Researcher: The target is a bacterial bAvd-like domain-containing protein, with this sequence: MAFESLAMLEKLEEVSAYSRIALRQFPKYEKFLLAAEIRAALTEIKRLLIRAAKRYYKKTTLEDLDIEIELLRSLVREAVKLQYIDMKRYEVWSAKIGEIGKMLGAWLKNVRAAQGSAETSESSARANPQPKGRR

The starting minibinder is: SKEYEEFIQEFEDLMEKLKQRILGRKKAGPTSINQRKKAFFKQQMLLALDDFKAEAREKGWSTIALEQLRKKHIGQV

In silico complex, binder last:
């Protein structure tokens, strides 16, 4: 298993534990709303991280992981705007998520450098119509 | 009873909030992403119904109103 994935999994466990503490402070009705969205984002981050650790070609998975971390950040900002957590809680929570973001940024930079020179997937981009979404 | 009425109102308010999560997001992005968000919040409606039914059963209350409220709100999305 890559060094990057082990370090990030340990940090994700820290974020997950802190998130469980913070989520206890949310109103009961948020259990099925914002709290559920945050729990789902954490689960998806873990899934993508494990996938990146197992796959040879990692670029797309790490880019998806980056998007999911940004979603988690947005959900946590929503929690502080709704006053479910105070500013001190927000700063600690956001900083822990930020540590994973920095590790991912470094890993993705290395993967992009390696897979950028192997971007022979030009044939898949040229041979097929663009799938849904931008291109 | 007042306790029962407040319980049912709490559930209806929750169903309305879940419905708004689905409806308030439907034009933001690709259709597949909107369908996944719709499926996610529809599942949250089911999980909420299960929680409320368990409490109603513990208190000896009928679950019929809860089932009707969930059907009503999910039918609007």
């Amino acid at each position: 298993m890559a060094f990057e994935s082990l370090a990030m999994l340990e940090k994700l466990e820290e974020v997950s534990a802190y998130s469980r503490i913070a989520l206890r402070q949310f109103p009961k009705y948020e259990k099925f709303l914002l709290a559920a969205e945050i729990r789902a984002a954490l689960t998806e981050i873990k899934r993508l991280l494990i996938r990146a650790a197992k796959r040879y070609y990692k670029k797309t998975t790490l880019e998806d992981l980056d998007i999911e971390i940004e979603l988690l950040r947005s959900l946590v900002r929503e929690a502080v705007k709704l006053q479910y957590i105070d500013m001190k809680r927000y700063e600690v929570w956001s900083a822990k998520i930020g540590e994973i973001g920095k590790m991912l940024g470094a890993w993705l930079k290395n993967v992009r450098a390696a897979q950028g020179s192997a971007e022979t997937s030009e044939s898949s981009a040229r041979a097929n119509p663009q799938p849904k979404g931008r291109r | 009873s007042k306790e029962y009425e407040e319980f049912i109102q709490e559930f209806e308010d929750l169903m309305e909030k879940l419905k708004q999560r689905i409806l308030g997001r439907k034009k933001a992005g690709p259709t597949s992403i909107n369908q996944r968000k719709k499926a996610f919040f529809k599942q949250q409606m089911l999980l909420a119904l299960d929680d409320f039914k368990a409490e109603a059963r513990e208190k000896g209350w009928s679950t019929i109103a809860l089932e009707q409220l969930r059907k009503k709100h999910i039918g609007q999305v």

Modeller: All the structures and outcomes here are model predictions, untested by experiment.

Researcher: Is the binder predicted to be weaker or stronger with Glu10Ile, Leu14Met and Asp51Gly?

Modeller: Much weaker, and it has no reliable pose. Binder Leu14 originally rests on target Phe32 and Leu33, while binder Asp51 touches that phenylalanine and forms a salt bridge with target Lys31. Glycine can do neither, a plausible cost, though the changes can't be separated. The starting design remains the current lead.

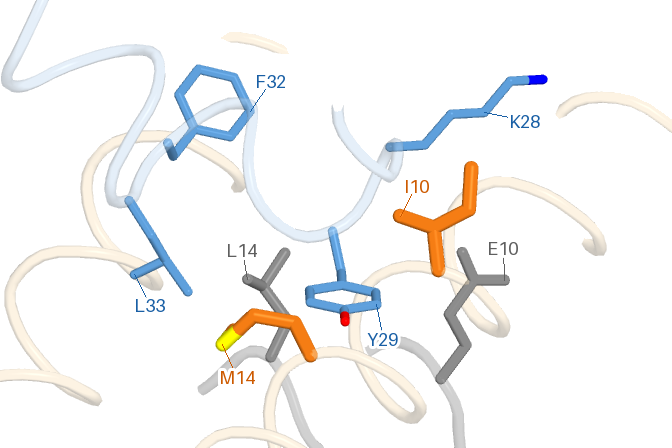
Leu14Met and Glu10Ile near target Tyr29, Phe32 and Leu33, with old side chains gray, new ones orange and target residues blue. Dashes in these pictures mark polar contacts in a single prediction; the text counts only contacts that most of the models share.

Researcher: Is a candidate with Arg25Tyr, Leu47Glu and Asp51Glu predicted to bind more strongly?

Modeller: Yes, and it becomes the current lead. Binder Tyr25, in helix 1, gains a hydrogen bond to target Glu37. In helix 2, binder Glu47 and Glu51 keep contact with target Phe32, and the longer Glu51 now lies against target Lys31 as well as pairing with its charge. Binder Arg36 also gains a salt bridge to target Glu44. Any of these may contribute.

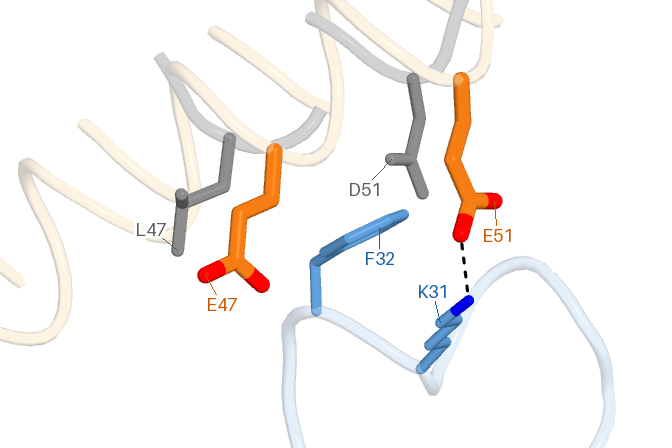
Asp51Glu and Leu47Glu beside target Lys31 and Phe32.

Researcher: Do Glu10Pro, Leu18Ile, Phe40Tyr and Ile64Thr loosen the predicted hold?

Modeller: No, it becomes firmer, and all are carried into the current lead. Binder Pro10 touches target Tyr29, where glutamate had no steady partner, and binder Phe52 reaches that ring too. Binder Tyr40 still covers target Ala36 and Ala40, and adds a hydrogen bond to target Arg39. Binder Ile18 only grazes the target, Thr64 has no steady contact, and Tyr25 loses its hydrogen bond. Better burial of target Tyr29 is one possible explanation.

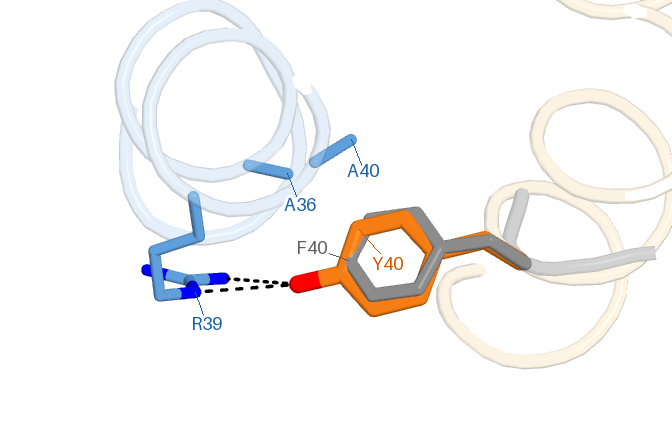
Phe40Tyr beside target Ala36, Arg39 and Ala40.

Researcher: Following Leu14Asn, Arg21Val and Ala48Arg, how does the binder compare with the current lead?

Modeller: It is predicted to bind far worse, without a dependable pose. In the current lead, binder Leu14 sits against target Tyr29, Phe32 and Leu33, binder Ala48 against target Phe32, and binder Arg21 pairs with target Glu37. Polar asparagine and bulky, charged arginine probably suit that hydrophobic patch poorly.

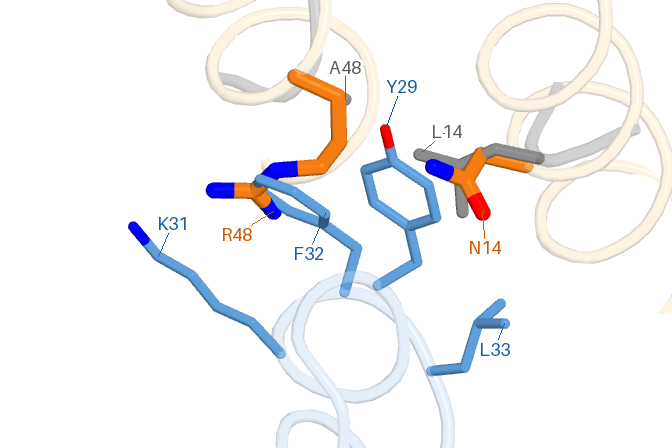
Leu14Asn and Ala48Arg laid onto the earlier pose, near target Tyr29, Phe32 and Leu33.

Researcher: True or false: Pro10Ala, Lys17Leu and Ala48Met would cost some binding.

Modeller: True, a loss is predicted. Binder Leu17 and Met48 keep their predecessors' partners, target Leu33 and Phe32 respectively. But binder Ala10 and Phe52 lose target Tyr29, and binder Leu14 loses target Phe32 and Leu33. Larger hydrophobic groups may disturb the neighbouring fit. The current lead stands.

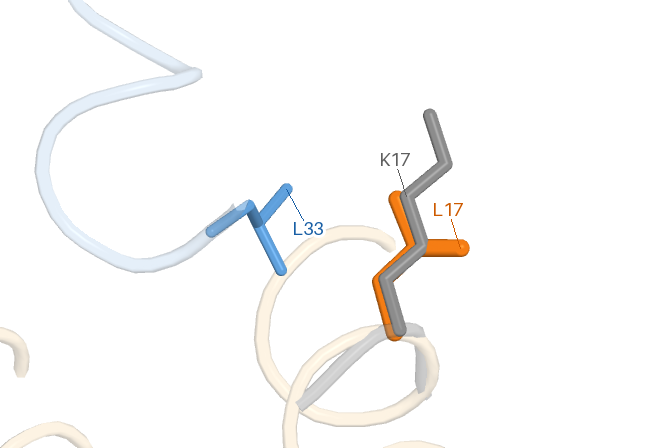
Lys17Leu beside target Leu33.

Researcher: Weaker or stronger with Ile33Met, Tyr40His and Phe41Ile?

Modeller: Much weaker, by prediction. In the binder's helix 2, Met33 trades target Glu44 for target Ile67, His40 lacks the hydrogen bond to target Arg39, and Ile41 keeps target Glu37 but loses target Ala36. New contacts form elsewhere, yet smaller side chains at 40 and 41 may cover the target's alanines less well.

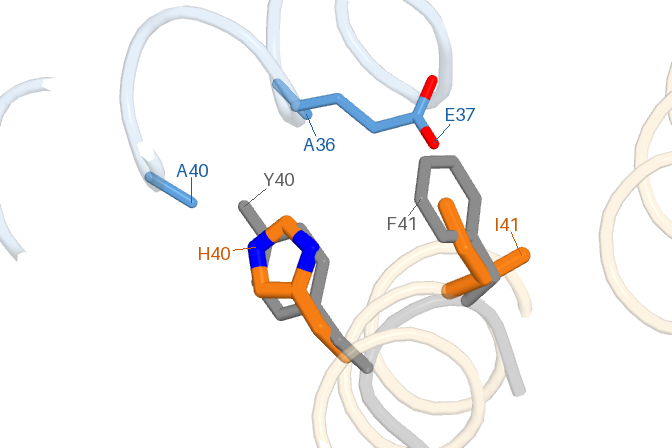
Tyr40His and Phe41Ile near target Ala36, Glu37 and Ala40, with the old binder laid onto the new pose.

Researcher: Is a candidate with Leu14Trp, Arg21Ala, Lys37Leu and Glu51Phe predicted to bind more strongly?

Modeller: No, far more weakly, and its placement is uncertain. It removes the binder charges that paired with target Glu37, Glu68 and Lys31. Tryptophan may also be too large for binder Leu14's place against target Tyr29, Phe32 and Leu33.

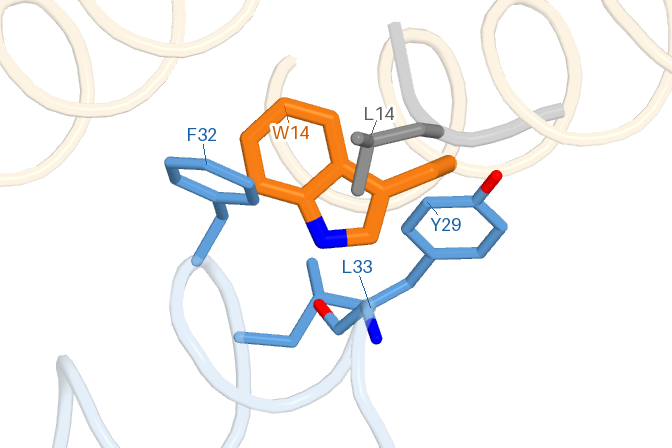
Leu14Trp laid onto the earlier pose, beside target Tyr29, Phe32 and Leu33.

Researcher: Do Leu14Lys, Arg36Tyr and Phe52Tyr reduce the hold?

Modeller: Yes, the predicted hold drops sharply, and no credible pose emerges. Binder Lys14 would bring a charge into the hydrophobic patch, and binder Tyr36 cannot keep arginine's salt bridge with target Glu44. Binder Phe52 was touching target Tyr29, but the effect of its added hydroxyl is unclear.

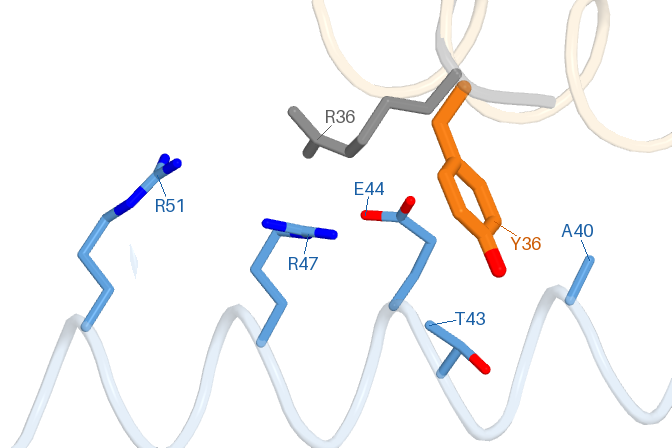
Arg36Tyr laid onto the earlier pose, near target Glu44, Arg47 and Arg51.

Researcher: How does a candidate with Lys17Ser, Ile33Tyr, Arg36His and Glu51Trp compare with the current lead?

Modeller: It is predicted to bind far worse. Binder Ser17 still touches target Leu33, but binder Tyr33 and His36 both lose target Glu44. Binder Trp51 spreads over target Lys28, Tyr29 and Phe32, giving up the salt bridge to target Lys31. Binder Lys37 also parts from target Glu68. The extra aromatic contact apparently doesn't make up for these losses.

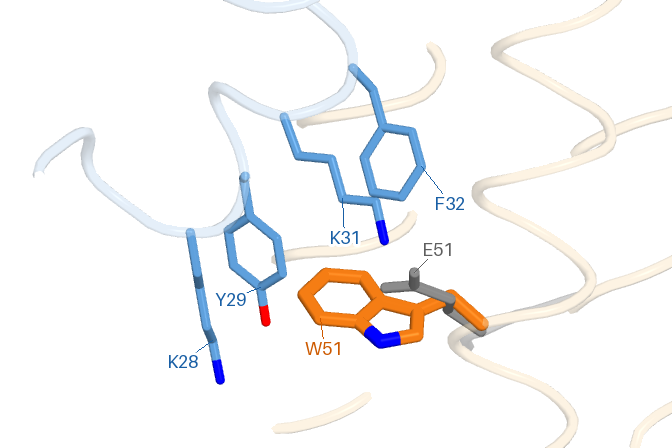
Glu51Trp beside target Lys28, Tyr29, Lys31 and Phe32.

Researcher: True or false: Ile33Thr, Tyr40Phe, Gln44Asn and Asp50Glu would cost binding.

Modeller: True, the predicted loss is large. Binder Thr33 gains a hydrogen bond to target Glu44, and binder Asn44 gains one to the backbone of target Phe32 while losing target Ala36. Binder Phe40 lacks the bond to target Arg39, binder Phe52 leaves target Tyr29, and binder position 50 still has no steady partner. These modest shifts don't readily explain so large a drop.

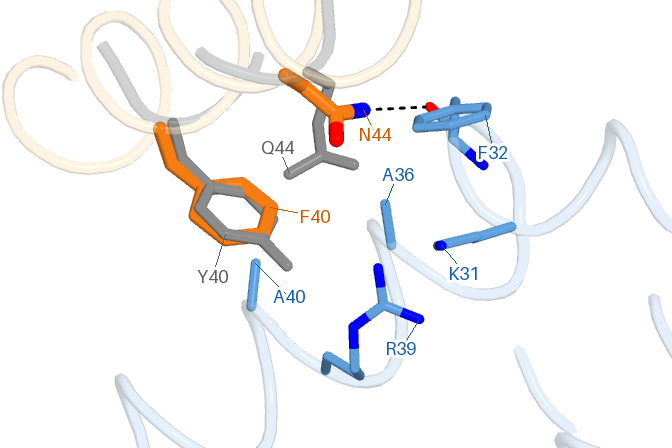
Tyr40Phe and Gln44Asn near target Phe32, Ala36, Arg39 and Ala40.

Researcher: Weaker or stronger with Leu14Val, Arg21Leu and Tyr40Phe?

Modeller: Neither; predicted binding is about the same, so the current lead stays. Binder Val14 keeps target Tyr29 and Phe32, though not Leu33. Binder Leu21 touches target Glu37 without a salt bridge, and binder Phe40 still covers target Ala36 and Ala40. A compact hydrophobic residue seems enough at 14, and the polar contacts at 21 and 40 look dispensable.

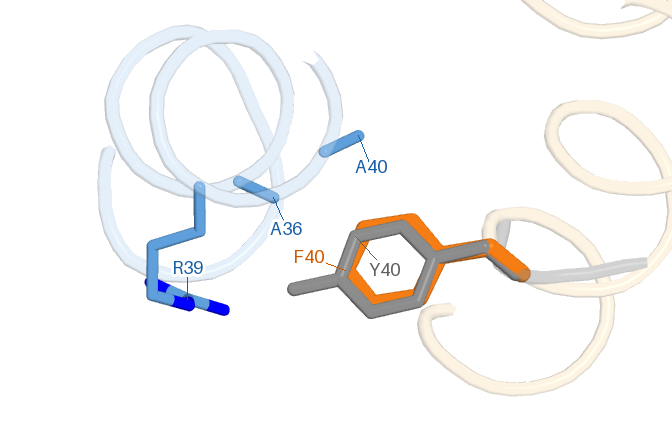
Tyr40Phe beside target Ala36, Arg39 and Ala40.

Researcher: Is a candidate with Ile18Leu, Tyr40Lys and Glu51Arg predicted to bind more strongly?

Modeller: No, much more weakly, with no trustworthy pose. Binder Leu18 merely restores the starting residue. Binder Lys40 replaces a ring with a positive charge near target Arg39, and binder Arg51 puts another beside target Lys31, so repulsion is a likely factor.

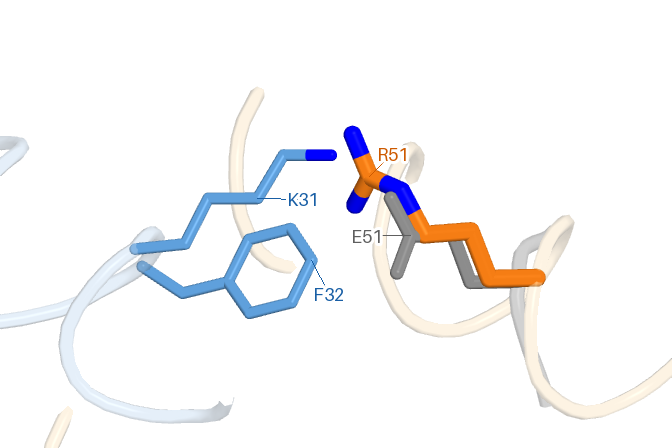
Glu51Arg laid onto the earlier pose, beside target Lys31 and Phe32.

Researcher: Do Arg21Pro, Lys37Arg, Glu51Arg and Phe52Ser weaken the hold?

Modeller: Yes, greatly, in the prediction, and the pose is unresolved. Binder Arg37 could in principle still pair with target Glu68. But proline may kink the binder's helix 1, binder Arg51 again opposes target Lys31, and binder Ser52 has no ring to offer target Tyr29.

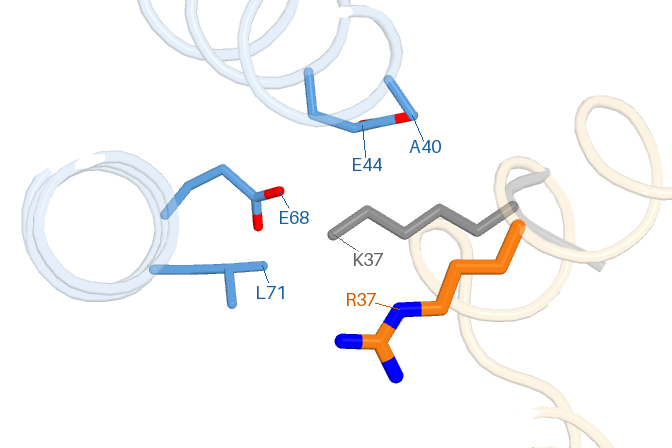
Lys37Arg laid onto the earlier pose, near target Glu44, Glu68 and Leu71.

Researcher: Following Tyr40Phe, Leu46Lys and Arg70Tyr, how does the binder compare with the current lead?

Modeller: It is predicted to bind comparably and isn't adopted. Binder positions 46 and 70 have no steady target contact before or after. Binder Phe40 stays on target Ala36 and Ala40, while binder Gln44 takes over hydrogen bonding to target Arg39 and binder Glu55 pairs with target Lys28. The ring at 40 seems to matter more than its hydroxyl.

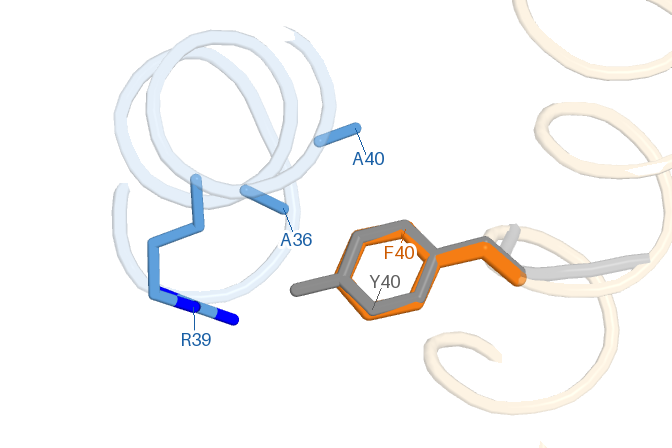
Tyr40Phe near target Ala36, Arg39 and Ala40.

Researcher: True or false: Tyr25His, Arg36Glu, Lys37Ala and Glu51Tyr would cost binding.

Modeller: True, a great deal is predicted to go, along with any clear pose. Binder Tyr25 only brushed target Glu37, but the other changes remove salt bridges to target Glu44, Glu68 and Lys31. Binder Glu36 might suit the nearby target Arg47 and Arg51, yet it would also face the like charge of target Glu44.

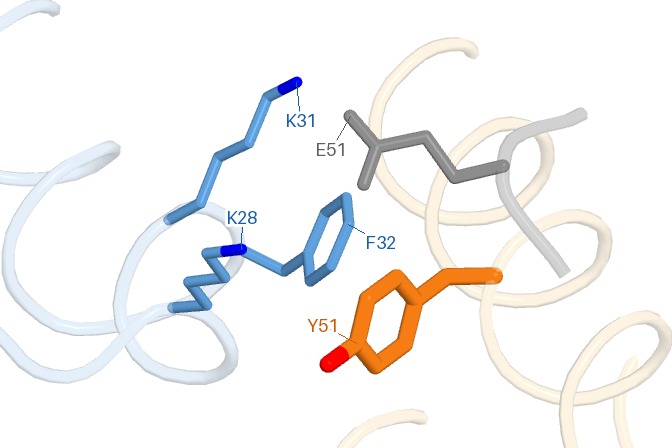
Glu51Tyr near target Lys28, Lys31 and Phe32.

Researcher: Weaker or stronger with Ile18Leu, Arg21Ile and Tyr40Phe?

Modeller: Neither, according to the prediction. Binder Leu18 sits more fully on target Phe32 and Leu33, though binder Gln44 loses that phenylalanine. Binder Ile21 keeps target Leu33 and Glu37 without the salt bridge, and binder Phe40 keeps the target's alanines. Nonpolar contact again seems sufficient at 21 and 40. The current lead is unchanged.

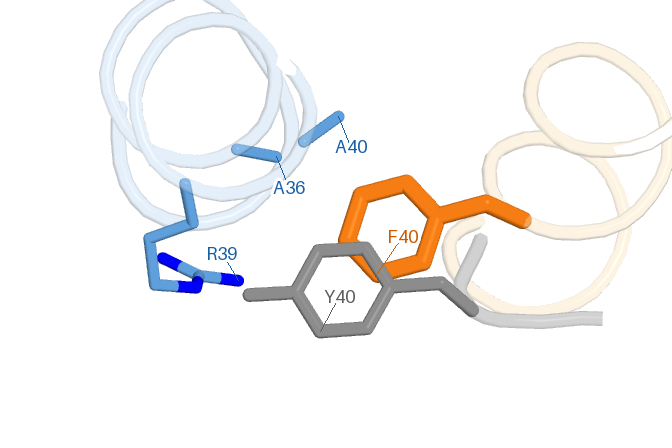
Tyr40Phe next to target Ala36, Arg39 and Ala40.

Researcher: Which design is best overall?

Modeller: The third candidate, carrying Glu10Pro, Leu18Ile, Arg25Tyr, Phe40Tyr, Leu47Glu, Asp51Glu and Ile64Thr. It is predicted to bind far better than the start, with a confidently modelled interface. Its sequence is: SKEYEEFIQPFEDLMEKIKQRILGYKKAGPTSINQRKKAYFKQQMLEALDEFKAEAREKGWSTTALEQLRKKHIGQV

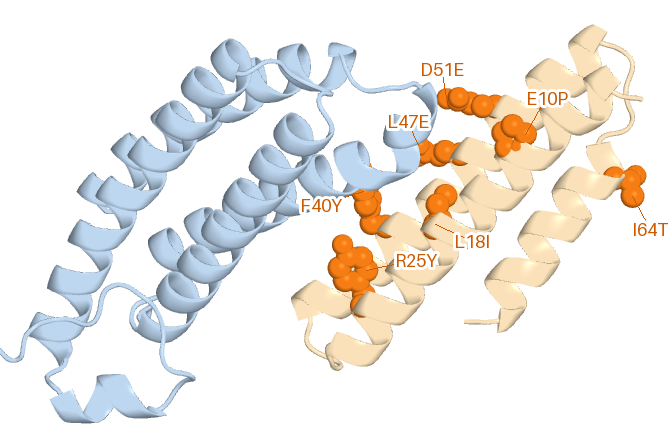
The final complex, with the target pale blue, the binder pale orange and side chains that differ from the start as orange spheres.

Researcher: What does this target want from a binder?

Modeller: The predictions favor close coverage of target Tyr29, Phe32 and Leu33, with leucine or valine at binder position 14, supported by Pro10, Ala48 and Phe52. Over target Ala36 and Ala40, they favor tyrosine or phenylalanine at binder position 40, alongside Phe41 and Gln44. Binder position 21 accepts arginine, leucine or isoleucine.

They also favor matched charges: binder Glu51 with target Lys31, binder Arg36 with target Glu44, and binder Lys37 with target Glu68. Binder Ile33, which rests on target Glu44, looks worth keeping too.

They argue against polar, charged or oversized residues at binder position 14, histidine or lysine at 40, and losing the acid at 51. Because the changes come in groups, each of these preferences is an inference.